# A nanobody against a PIG-L family deacetylase

An arginine sits on a helix of our target, a PIG-L family deacetylase from the Terrabacteria group, its positive charge flanked by hydrophobic side chains and a nearby strand. The binder is a nanobody that meets this site mainly through its CDR loops. Every structure and every effect on binding here is computed, with nothing measured.

Target sequence: MSNRDDVVIEKWDSSKSGEGRVFAAVFAHSDDLAIFAGGTIMKLISEGYTGYFIKTTNDEMDSYDLSFAETIYRIAKETDDVVEYLKLNKLYSLDYKNHYLEHSQLTEIRHRLITLFRFLKVDTVITFDPWGHYEENPDHYITAHAVETASWTAGRQLDLPELKDMGLHPKFITRKYLVARGPQLVNRVVDISPVAAQKLECMKLHVTPMDNMYRTYLDLHPGAEITQDEFVESEFLQKADPVYGVDYVEKFHYIDETDSFSFMRNQQS

Starting nanobody: EVQLVESGGGVVQPGGSLRLSCVASRIIISIDMMAWYRQTPGNQRDWLATIIIGDDTNYADSVKGRFTVSRDNAKNTVYLQMNSLRPEDTALYYCRDVFDGYWGQGTLVTVSS

Modelled complex:
């Protein structure tokens, strides 16, 4: 249960408060980005952020029945379309095997992330919450743990100090938007109502994984009369709880190290 | 055993060009973060260029605009294209695996008239 009294409602503003700031959206699979944070990404970019997508896996199992090679090929092209649609600056794929990220060395993933964070001068991350509950997908929770450590160590002088002689200098990552599929601490919601339609358009670019999820849904619900478009909308763009006073939100466990940092994290409210 | 093999060094006149290659062996996990260095007698190795994931590159001021690093993943090879060579570019050139820190044995470049 959260120790915080209030949930902050992050609304759109027309200022360019993000000028000079850089976010990395670090997720396991191509469609994770739009599903969990598509609206928030559009908001941050509208505020002047430069944004990057770092994808930890190769997506090879995220189709219903295509071969692994065809799945990788189609999803790569669909991901390029999404990167263009969201106005992200670049995609970096680490290409670990889909569904098997826990087989990889966590320190290897962390080191690649630290290198990218320093090269890109990232100050903000959007990723999975390592403290989320009931996460069954190892790609999600391994990504979350790698980013947790990498975002902490990216700013530290004695972590990978040899990178300095290559022009890759320490930089602290101070803002963190953390998402989970299941229960998590929620202390910030982002109003995505102004871009709800655009989020759905972005989701439709993920042709292969949306087909996979829809057909899986039909396997579990024989006789369902829902179309794929209706399924995607009902699953991924639900009306927000009226308590927030806005129509659509994306929910986060949010940390700002410049504002709320404490070594005793769970004791602050 | 031998993890990185540089080649392509040789003798060239000032203003000339050379392309160095660095072939990574099977024990290198990935060539997605690689660097080039050079060394003159009696001095430490100097960093020249780095290539990271996504083909992004960074260069030392002394070689920027003259040297270009690139990668061919299918051949597990990283290249250093050196143009407008000067006598002061004479050195033993090394590639380095950034992740695990392996070094090659080096390839000699001599720039003389």
């Amino acid at each position: 249960m959260s120790n915080r009294d209030d949930v902050v409602i992050e609304k759109w503003d027309s200022s360019k408060s993000g000028e000079g700031r850089v976010f990395a959206a670090v997720f396991a699979h191509s469609d994770d980005l739009a599903i969990f944070a598509g609206g928030t990404i559009m908001k941050l970019i509208s505020e002047g952020y430069t944004g990057y997508f770092i994808k930890t896996t190769n997506d090879e199992m995220d189709s219903y029945d295509l071969s692994f090679a065809e799945t990788i090929y189609r999803i790569a092209k669909e991901t390029d379309d999404v990167v263009e649609y969201l106005k992200l600056n670049k995609l970096y794929s680490l290409d670990y095997k889909n569904h098997y990220l826990e087989h990889s060395q966590l320190t290897e993933i962390r080191h690649r992330l630290i290198t990218l964070f320093r090269f890109l001068k990232v100050d903000t991350v959007i990723t999975f919450d390592p403290w989320g509950h009931y996460e069954e997908n190892p790609d999600h929770y391994i990504t979350a743990h790698a980013v947790e450590t990498a975002s902490w160590t990216a700013g530290r002088q004695l972590d990978l100090p040899e990178l300095k002689d290559m022009g890759l200098h320490p930089k602290f990552i101070t803002r963190k938007y953390l998402v989970a599929r299941g229960p998590q601490l929620v202390n910030r919601v982002v109003d995505i109502s102004p871009v709800a339609a655009q989020k759905l358009e972005c989701m439709k670019l993920h042709v292969t994984p949306m087909d996979n999820m829809y057909r899986t849904y039909l396997d579990l619900h024989p006789g369902a009369e829902i179309t794929q478009d209706e399924f995607v909308e009902s699953e991924f763009l639900q009306k927000a709880d009226p308590v927030y006073g806005v129509d659509y939100v994306e929910k986060f466990h949010y940390i700002d190290e410049t504002d709320s940092f404490s070594f005793m994290r769970n004791q602050q409210s | 055993e031998v993890q990185l093999v540089e080649s392509g060094g040789g003798v060239v006149q000032p203003g000339g060009s050379l392309r160095l290659s660095c072939v990574a062996s099977r024990i290198i996990i990935s060539i997605d973060m690689m660097a080039w260095y050079r060394q003159t007698p009696g001095n430490q190795r100097d960093w020249l260029a780095t290539i990271i994931i996504g083909d992004d590159t960074n260069y030392a001021d002394s070689v920027k605009g003259r040297f270009t690093v690139s990668r061919d993943n299918a051949k597990n090879t990283v290249y250093l294209q050196m143009n407008s060579l000067r006598p002061e570019d004479t050195a033993l050139y090394y590639c380095r695996d950034v992740f695990d820190g392996y070094w090659g044995q080096g390839t000699l470049v001599t720039v003389s008239s």

Numbering is sequential along each chain, without antibody conventions. Each candidate is made from the working design, the best so far, and compared with it. Mutations are always in the binder.

## CDR2, between strand and helix

Q: What does p.Gly54Lys do where the binder's backbone hydrogen-bonds to target Lys90?

A: It ranks far worse. Lys54 packs against target Tyr92, but the hydrogen bond is gone. A long, positive side chain probably fits poorly so near another lysine.

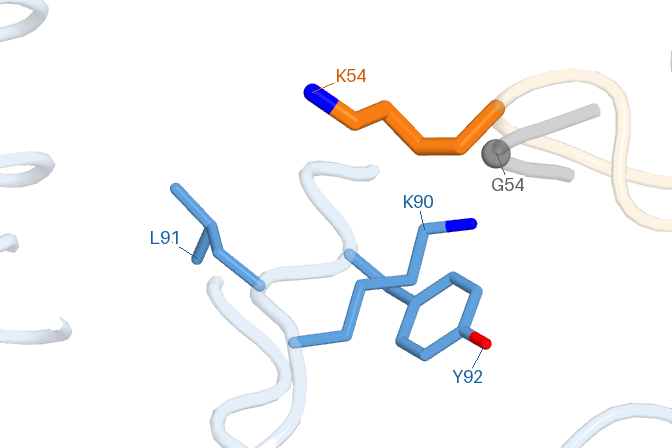
The site of p.Gly54Lys with target Lys90, Leu91 and Tyr92, showing the old side chain in gray, the new in orange and target residues in blue. Here and below, any dashes link polar atoms that lie close in one sampled model; the text counts only contacts that most of the models share.

Q: Binder Ile52 rests against target Phe119. How does p.Ile52Pro fare?

A: It comes out far behind in the prediction, with no reliable placement on the target. Proline may both weaken the hydrophobic contact and distort the loop.

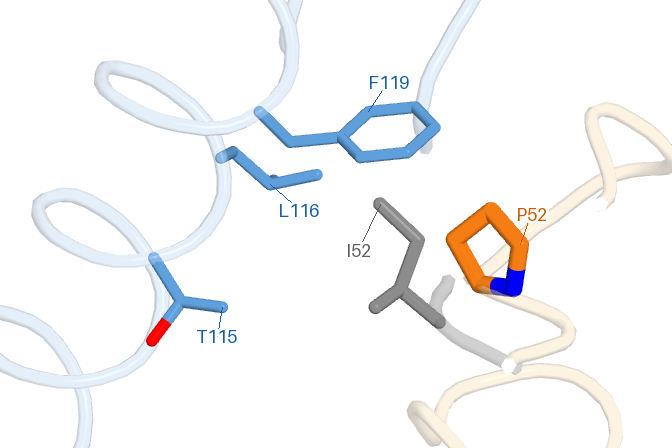
Close-up of p.Ile52Pro with target Thr115, Leu116 and Phe119.

Q: Binder Asp56 forms a salt bridge with target Lys90, hydrogen-bonds to Tyr92, and packs against Tyr92 and Phe119. What happens with p.Asp56Asn?

A: The mutation is predicted to be very harmful, and the binding arrangement becomes uncertain. Asparagine keeps the size but drops the charge, which suggests the salt bridge matters.

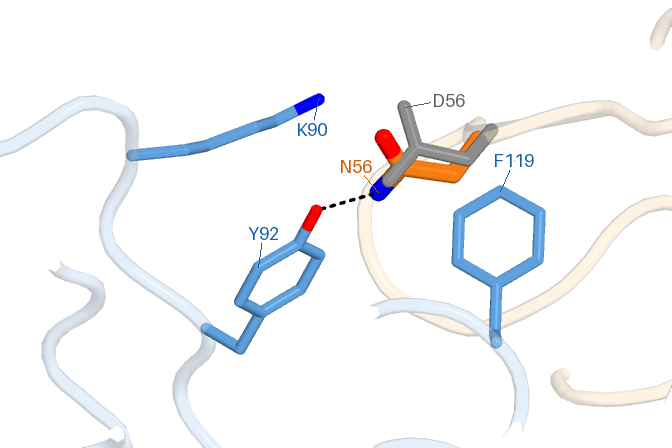
Target Lys90, Tyr92 and Phe119 around p.Asp56Asn.

Q: And p.Asp56Trp, which offers those same neighbours a large ring?

A: This ranks far worse, again without a dependable pose. Tryptophan could suit aromatic neighbours, but cannot pair with the lysine's charge.

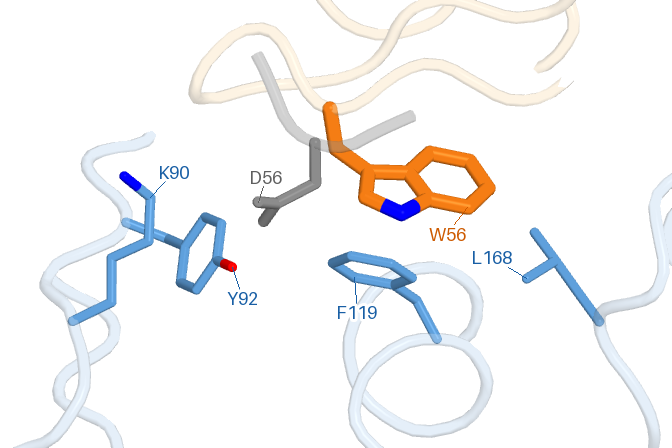
The mutation p.Asp56Trp beside target Lys90, Tyr92, Phe119 and Leu168.

Q: What about p.Ile52Thr with p.Thr57Ala, where the isoleucine leans on target Phe119 and the threonine only grazes it?

A: The pair falls far behind in the prediction, and no convincing complex emerges. A smaller, more polar residue at 52 is a plausible cause, though the effects cannot be separated.

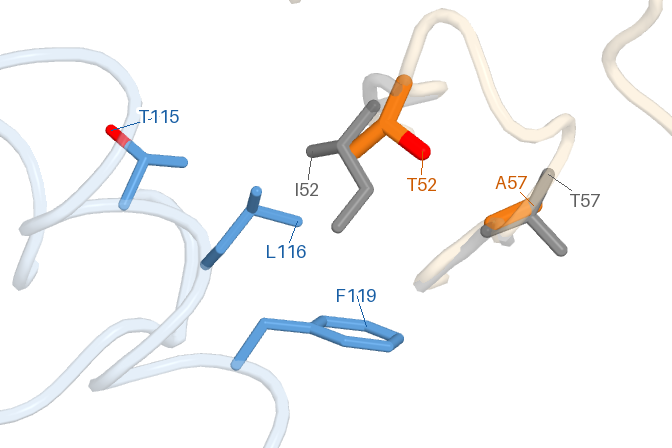
The p.Ile52Thr and p.Thr57Ala variant laid onto the earlier pose, with target Thr115, Leu116 and Phe119.

## The rim near target Met166

Q: Binder Asn58 hydrogen-bonds to the backbone of target Met166. How does p.Asn58His compare?

A: It is predicted to be harmless, with no real gain, so Asn58 stays. Histidine makes the same bond, apparently doing the same job.

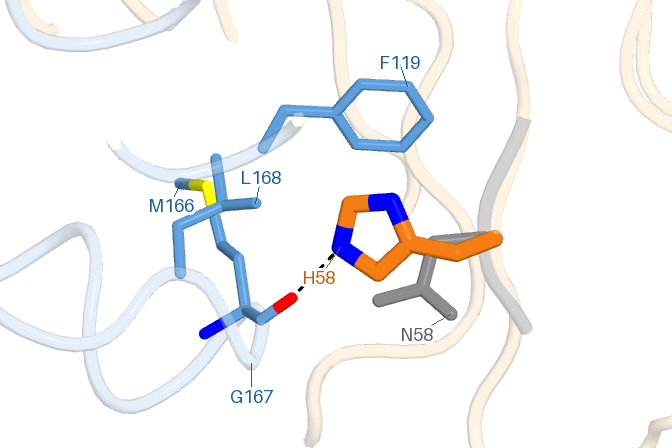
Close-up of p.Asn58His with target Phe119, Met166, Gly167 and Leu168.

Q: What if p.Ile52Phe and p.Asn58Arg together alter the contacts with target Phe119 and the Met166 backbone?

A: The candidate ranks about level and is set aside. Phe52 reaches target Thr115, Phe119 and Leu168, while Arg58 lies against Phe119 and bonds to the Gly167 backbone. Binder Thr50 gains target Met166, but binder Met33 loses target Arg112. Gains and losses may cancel.

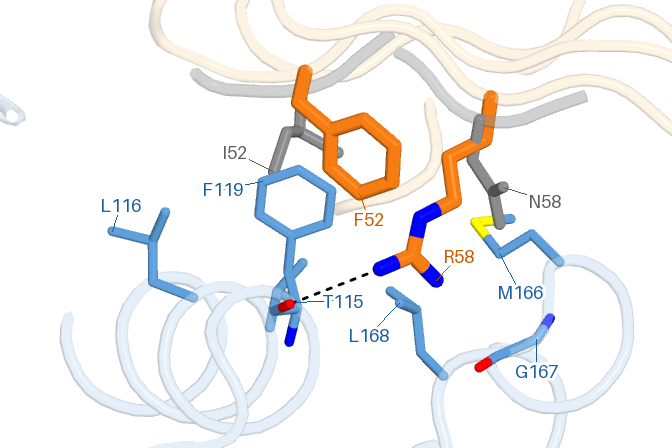
The mutations p.Ile52Phe and p.Asn58Arg among target Thr115, Phe119, Met166, Gly167 and Leu168.

## CDR1 and CDR2 around target Arg112

Q: Binder Ile31, in CDR1, has no consistent target contact. What does p.Ile31Arg do?

A: It comes out ahead in the prediction and joins the working design. Arg31 hydrogen-bonds to the backbone of target Leu94 and Asp95, and its own backbone bonds to target Arg112. Arginine's reach and hydrogen-bond donors probably suit this loop. Nearby packing also rearranges, with binder Met33 leaving target Arg112 for Leu163 and Leu168.

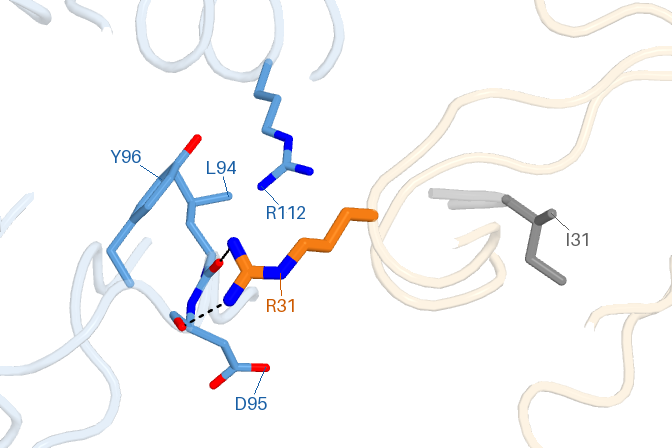
The site of p.Ile31Arg, with the old binder laid onto the new pose, beside target Leu94, Asp95, Tyr96 and Arg112.

Q: Binder Ile53 now packs against target Leu94 and Arg112. What follows from p.Ile53Gly?

A: The prediction puts it far behind. Gly53 merely brushes target Lys90 and Tyr92, and binder Gly54 loses its bond to Lys90. Although binder Arg31 gains a salt bridge with target Asp95, the isoleucine seems needed to fill space and steady the loop.

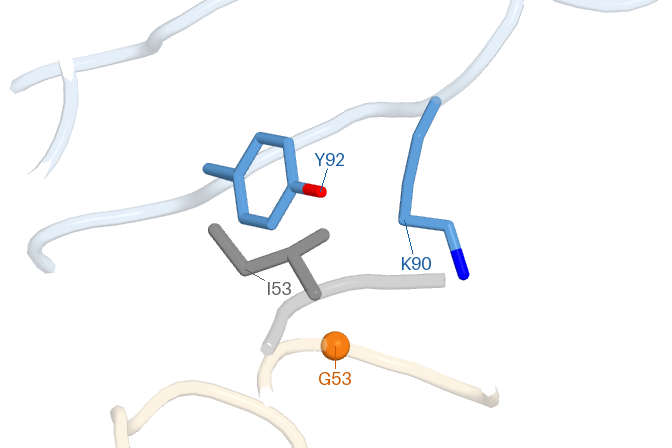
The site of p.Ile53Gly, with the old binder laid onto the new pose, near target Lys90 and Tyr92.

Q: How does p.Gly54Tyr fare at the backbone link to target Lys90?

A: It ranks worse. Tyr54 keeps the bond and packs against target Tyr92 and Ser93, but binder Ile53 slips off target Leu94 and Arg112. As with lysine, added bulk here seems to disturb the loop's fit.

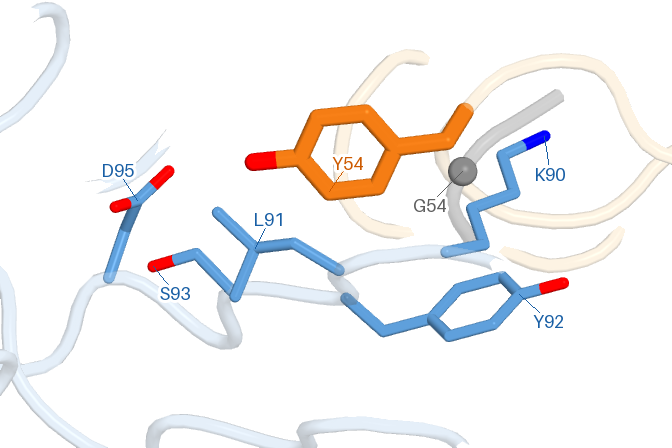
Target Lys90, Tyr92, Ser93 and Asp95 around p.Gly54Tyr.

Q: Binder Ile53 touches target Leu94 and Arg112, while Phe99 in CDR3 touches target His111. What of p.Ile53Tyr with p.Phe99Ile?

A: Together they are predicted to be very harmful. Tyr53 keeps Arg112 but loses Leu94, Ile99 still meets His111, and binder Ile52 loses target Thr115. Either changed shape could spoil the packing.

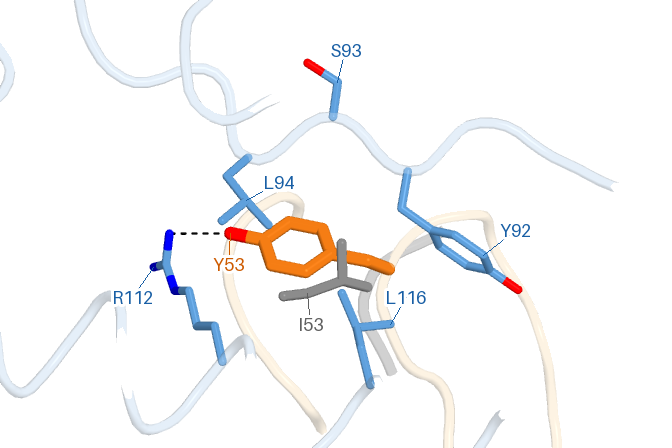
Close-up of p.Ile53Tyr with target Tyr92, Leu94, Arg112 and Leu116.

Q: With binder Ile52 lying on target Thr115 and Phe119, what does p.Ile52Ala do?

A: It comes out behind in the prediction. Ala52 retains only Phe119, the pose shifts, and binder Arg31 loses its backbone bond to target Arg112 while gaining a salt bridge with Asp95. Alanine is probably too small for this hydrophobic surface.

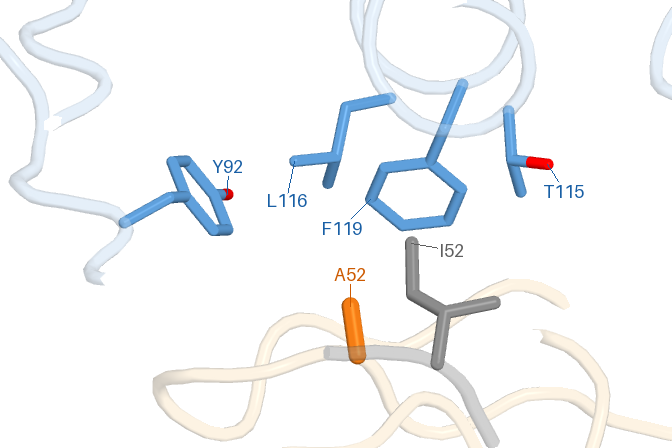
The mutation p.Ile52Ala beside target Tyr92, Thr115, Leu116 and Phe119.

## Across the helical face

Q: Binder Arg96, in CDR3, only skims target Met166. How does the charge reversal p.Arg96Glu fare?

A: It ranks about the same, and Arg96 stays. Glutamate makes equally little contact, so charge here seems to matter little.

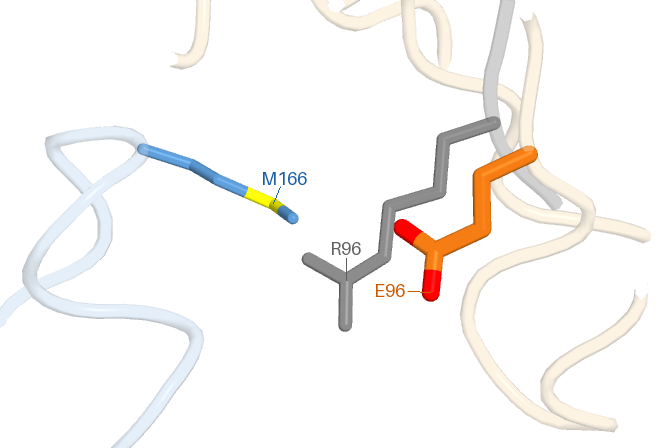
Close-up of p.Arg96Glu with target Met166.

Q: Binder Thr57 only skims target Phe119. How does p.Thr57Ile fare?

A: It is predicted to be harmful. Ile57 finds no lasting contact, while binder Met33 loses target Leu163 and Leu168, and binder Ile52 loses target Thr115. The effect looks indirect, and the contacts do not reveal its cause.

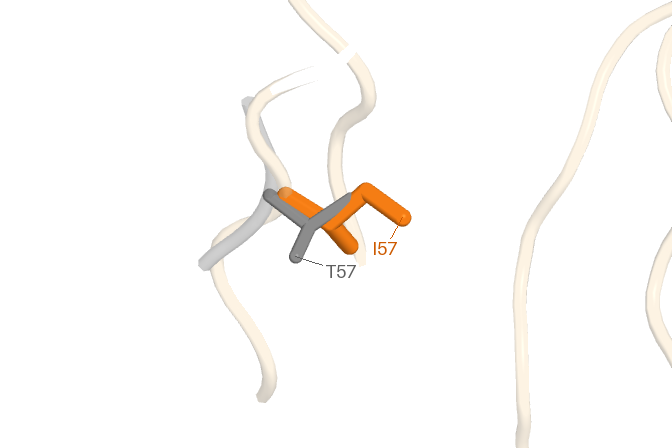
The mutation p.Thr57Ile, with no target residue close enough to draw.

Q: Binder Met33 packs against target Leu163, Met166 and Leu168. What happens with p.Met33Leu?

A: It ranks better and is carried forward. Leu33 packs on target Thr115, binder Thr50 reaches target Met166, and the backbone bond to target Arg112 passes from binder Arg31 to Ser30. The shorter, branched side chain may let the loops settle better, though the contacts offer no clear explanation.

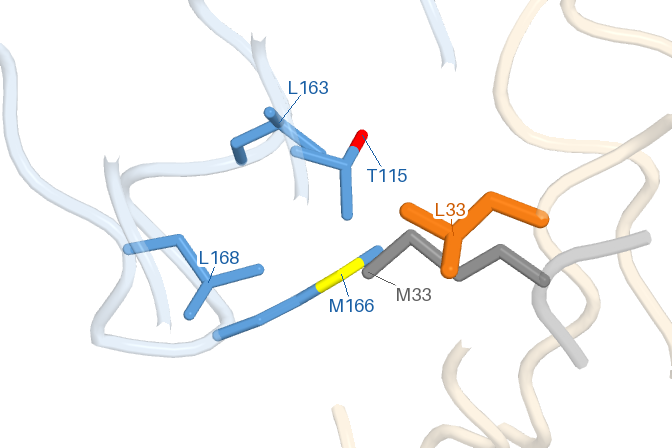
Target Thr115, Leu163, Met166 and Leu168 around p.Met33Leu.

Q: Binder Thr50 now touches target Met166, while binder Asp100 has no stable contact. What do p.Thr50Tyr and p.Asp100Lys do together?

A: The pair is predicted to be helpful, and both enter the working design. Tyr50 spans target Phe119, Met166 and Leu168, and binder Arg31 bonds to target Leu94, Asp95 and Arg112 as it did earlier. Lys100 sits near the like charge of target Arg112. The ring's broader hydrophobic contact is a plausible reason, but neither mutation is tested alone.

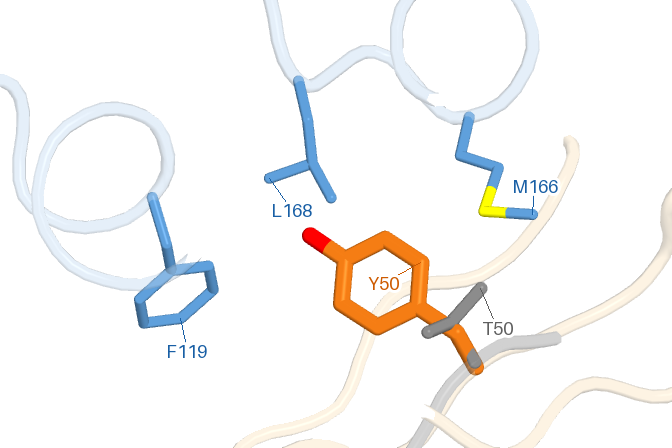
Close-up of p.Thr50Tyr with target Phe119, Met166 and Leu168.

Q: Binder Asp56 still pairs with target Lys90, bonds to Tyr92 and touches Phe119. How does p.Asp56Tyr compare?

A: It ranks far worse. Tyr56 packs against these same residues but makes neither the salt bridge nor the hydrogen bond. As with asparagine and tryptophan, the missing negative charge is the likely problem.

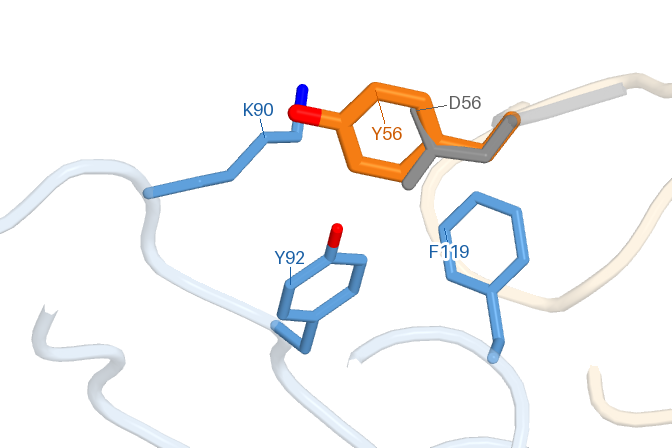
The mutation p.Asp56Tyr beside target Lys90, Tyr92 and Phe119.

## What this target wants

The best design carries p.Ile31Arg, p.Met33Leu, p.Thr50Tyr and p.Asp100Lys. It ranks far better than the start, with a confidently predicted interface.

Final nanobody: EVQLVESGGGVVQPGGSLRLSCVASRIIISRDLMAWYRQTPGNQRDWLAYIIIGDDTNYADSVKGRFTVSRDNAKNTVYLQMNSLRPEDTALYYCRDVFKGYWGQGTLVTVSS

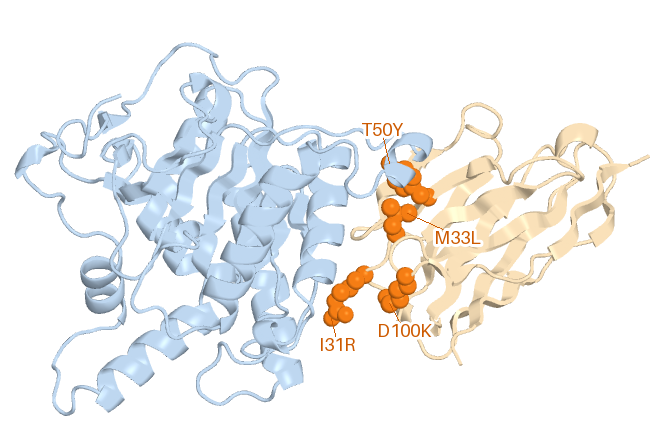
The whole final complex, with the target pale blue, the binder pale orange and side chains that differ from the start as orange spheres.

The predictions favor well-placed polar anchors: binder Asp56 against target Lys90 and Tyr92, and binder Arg31 reaching the backbone of target Leu94 and Asp95. Binder Asp32 also forms a salt bridge with target Arg112, though it is never varied.

Around these, they favor hydrophobic cover. Binder Ile52 lies on target Thr115 and Phe119, and binder Ile53 on target Leu94 and Arg112. Binder Leu33, Trp47, Tyr50 and Val98 gather around target Met166, while binder Phe99 covers target His111, Arg112 and Thr115. Binder positions 58 and 96 look more tolerant, and the value of Lys100 is unresolved.

By these predictions, avoid removing the negative charge at binder position 56, replacing Gly54 with a bulky residue, shrinking Ile52 or Ile53, or putting proline at 52 or isoleucine at 57.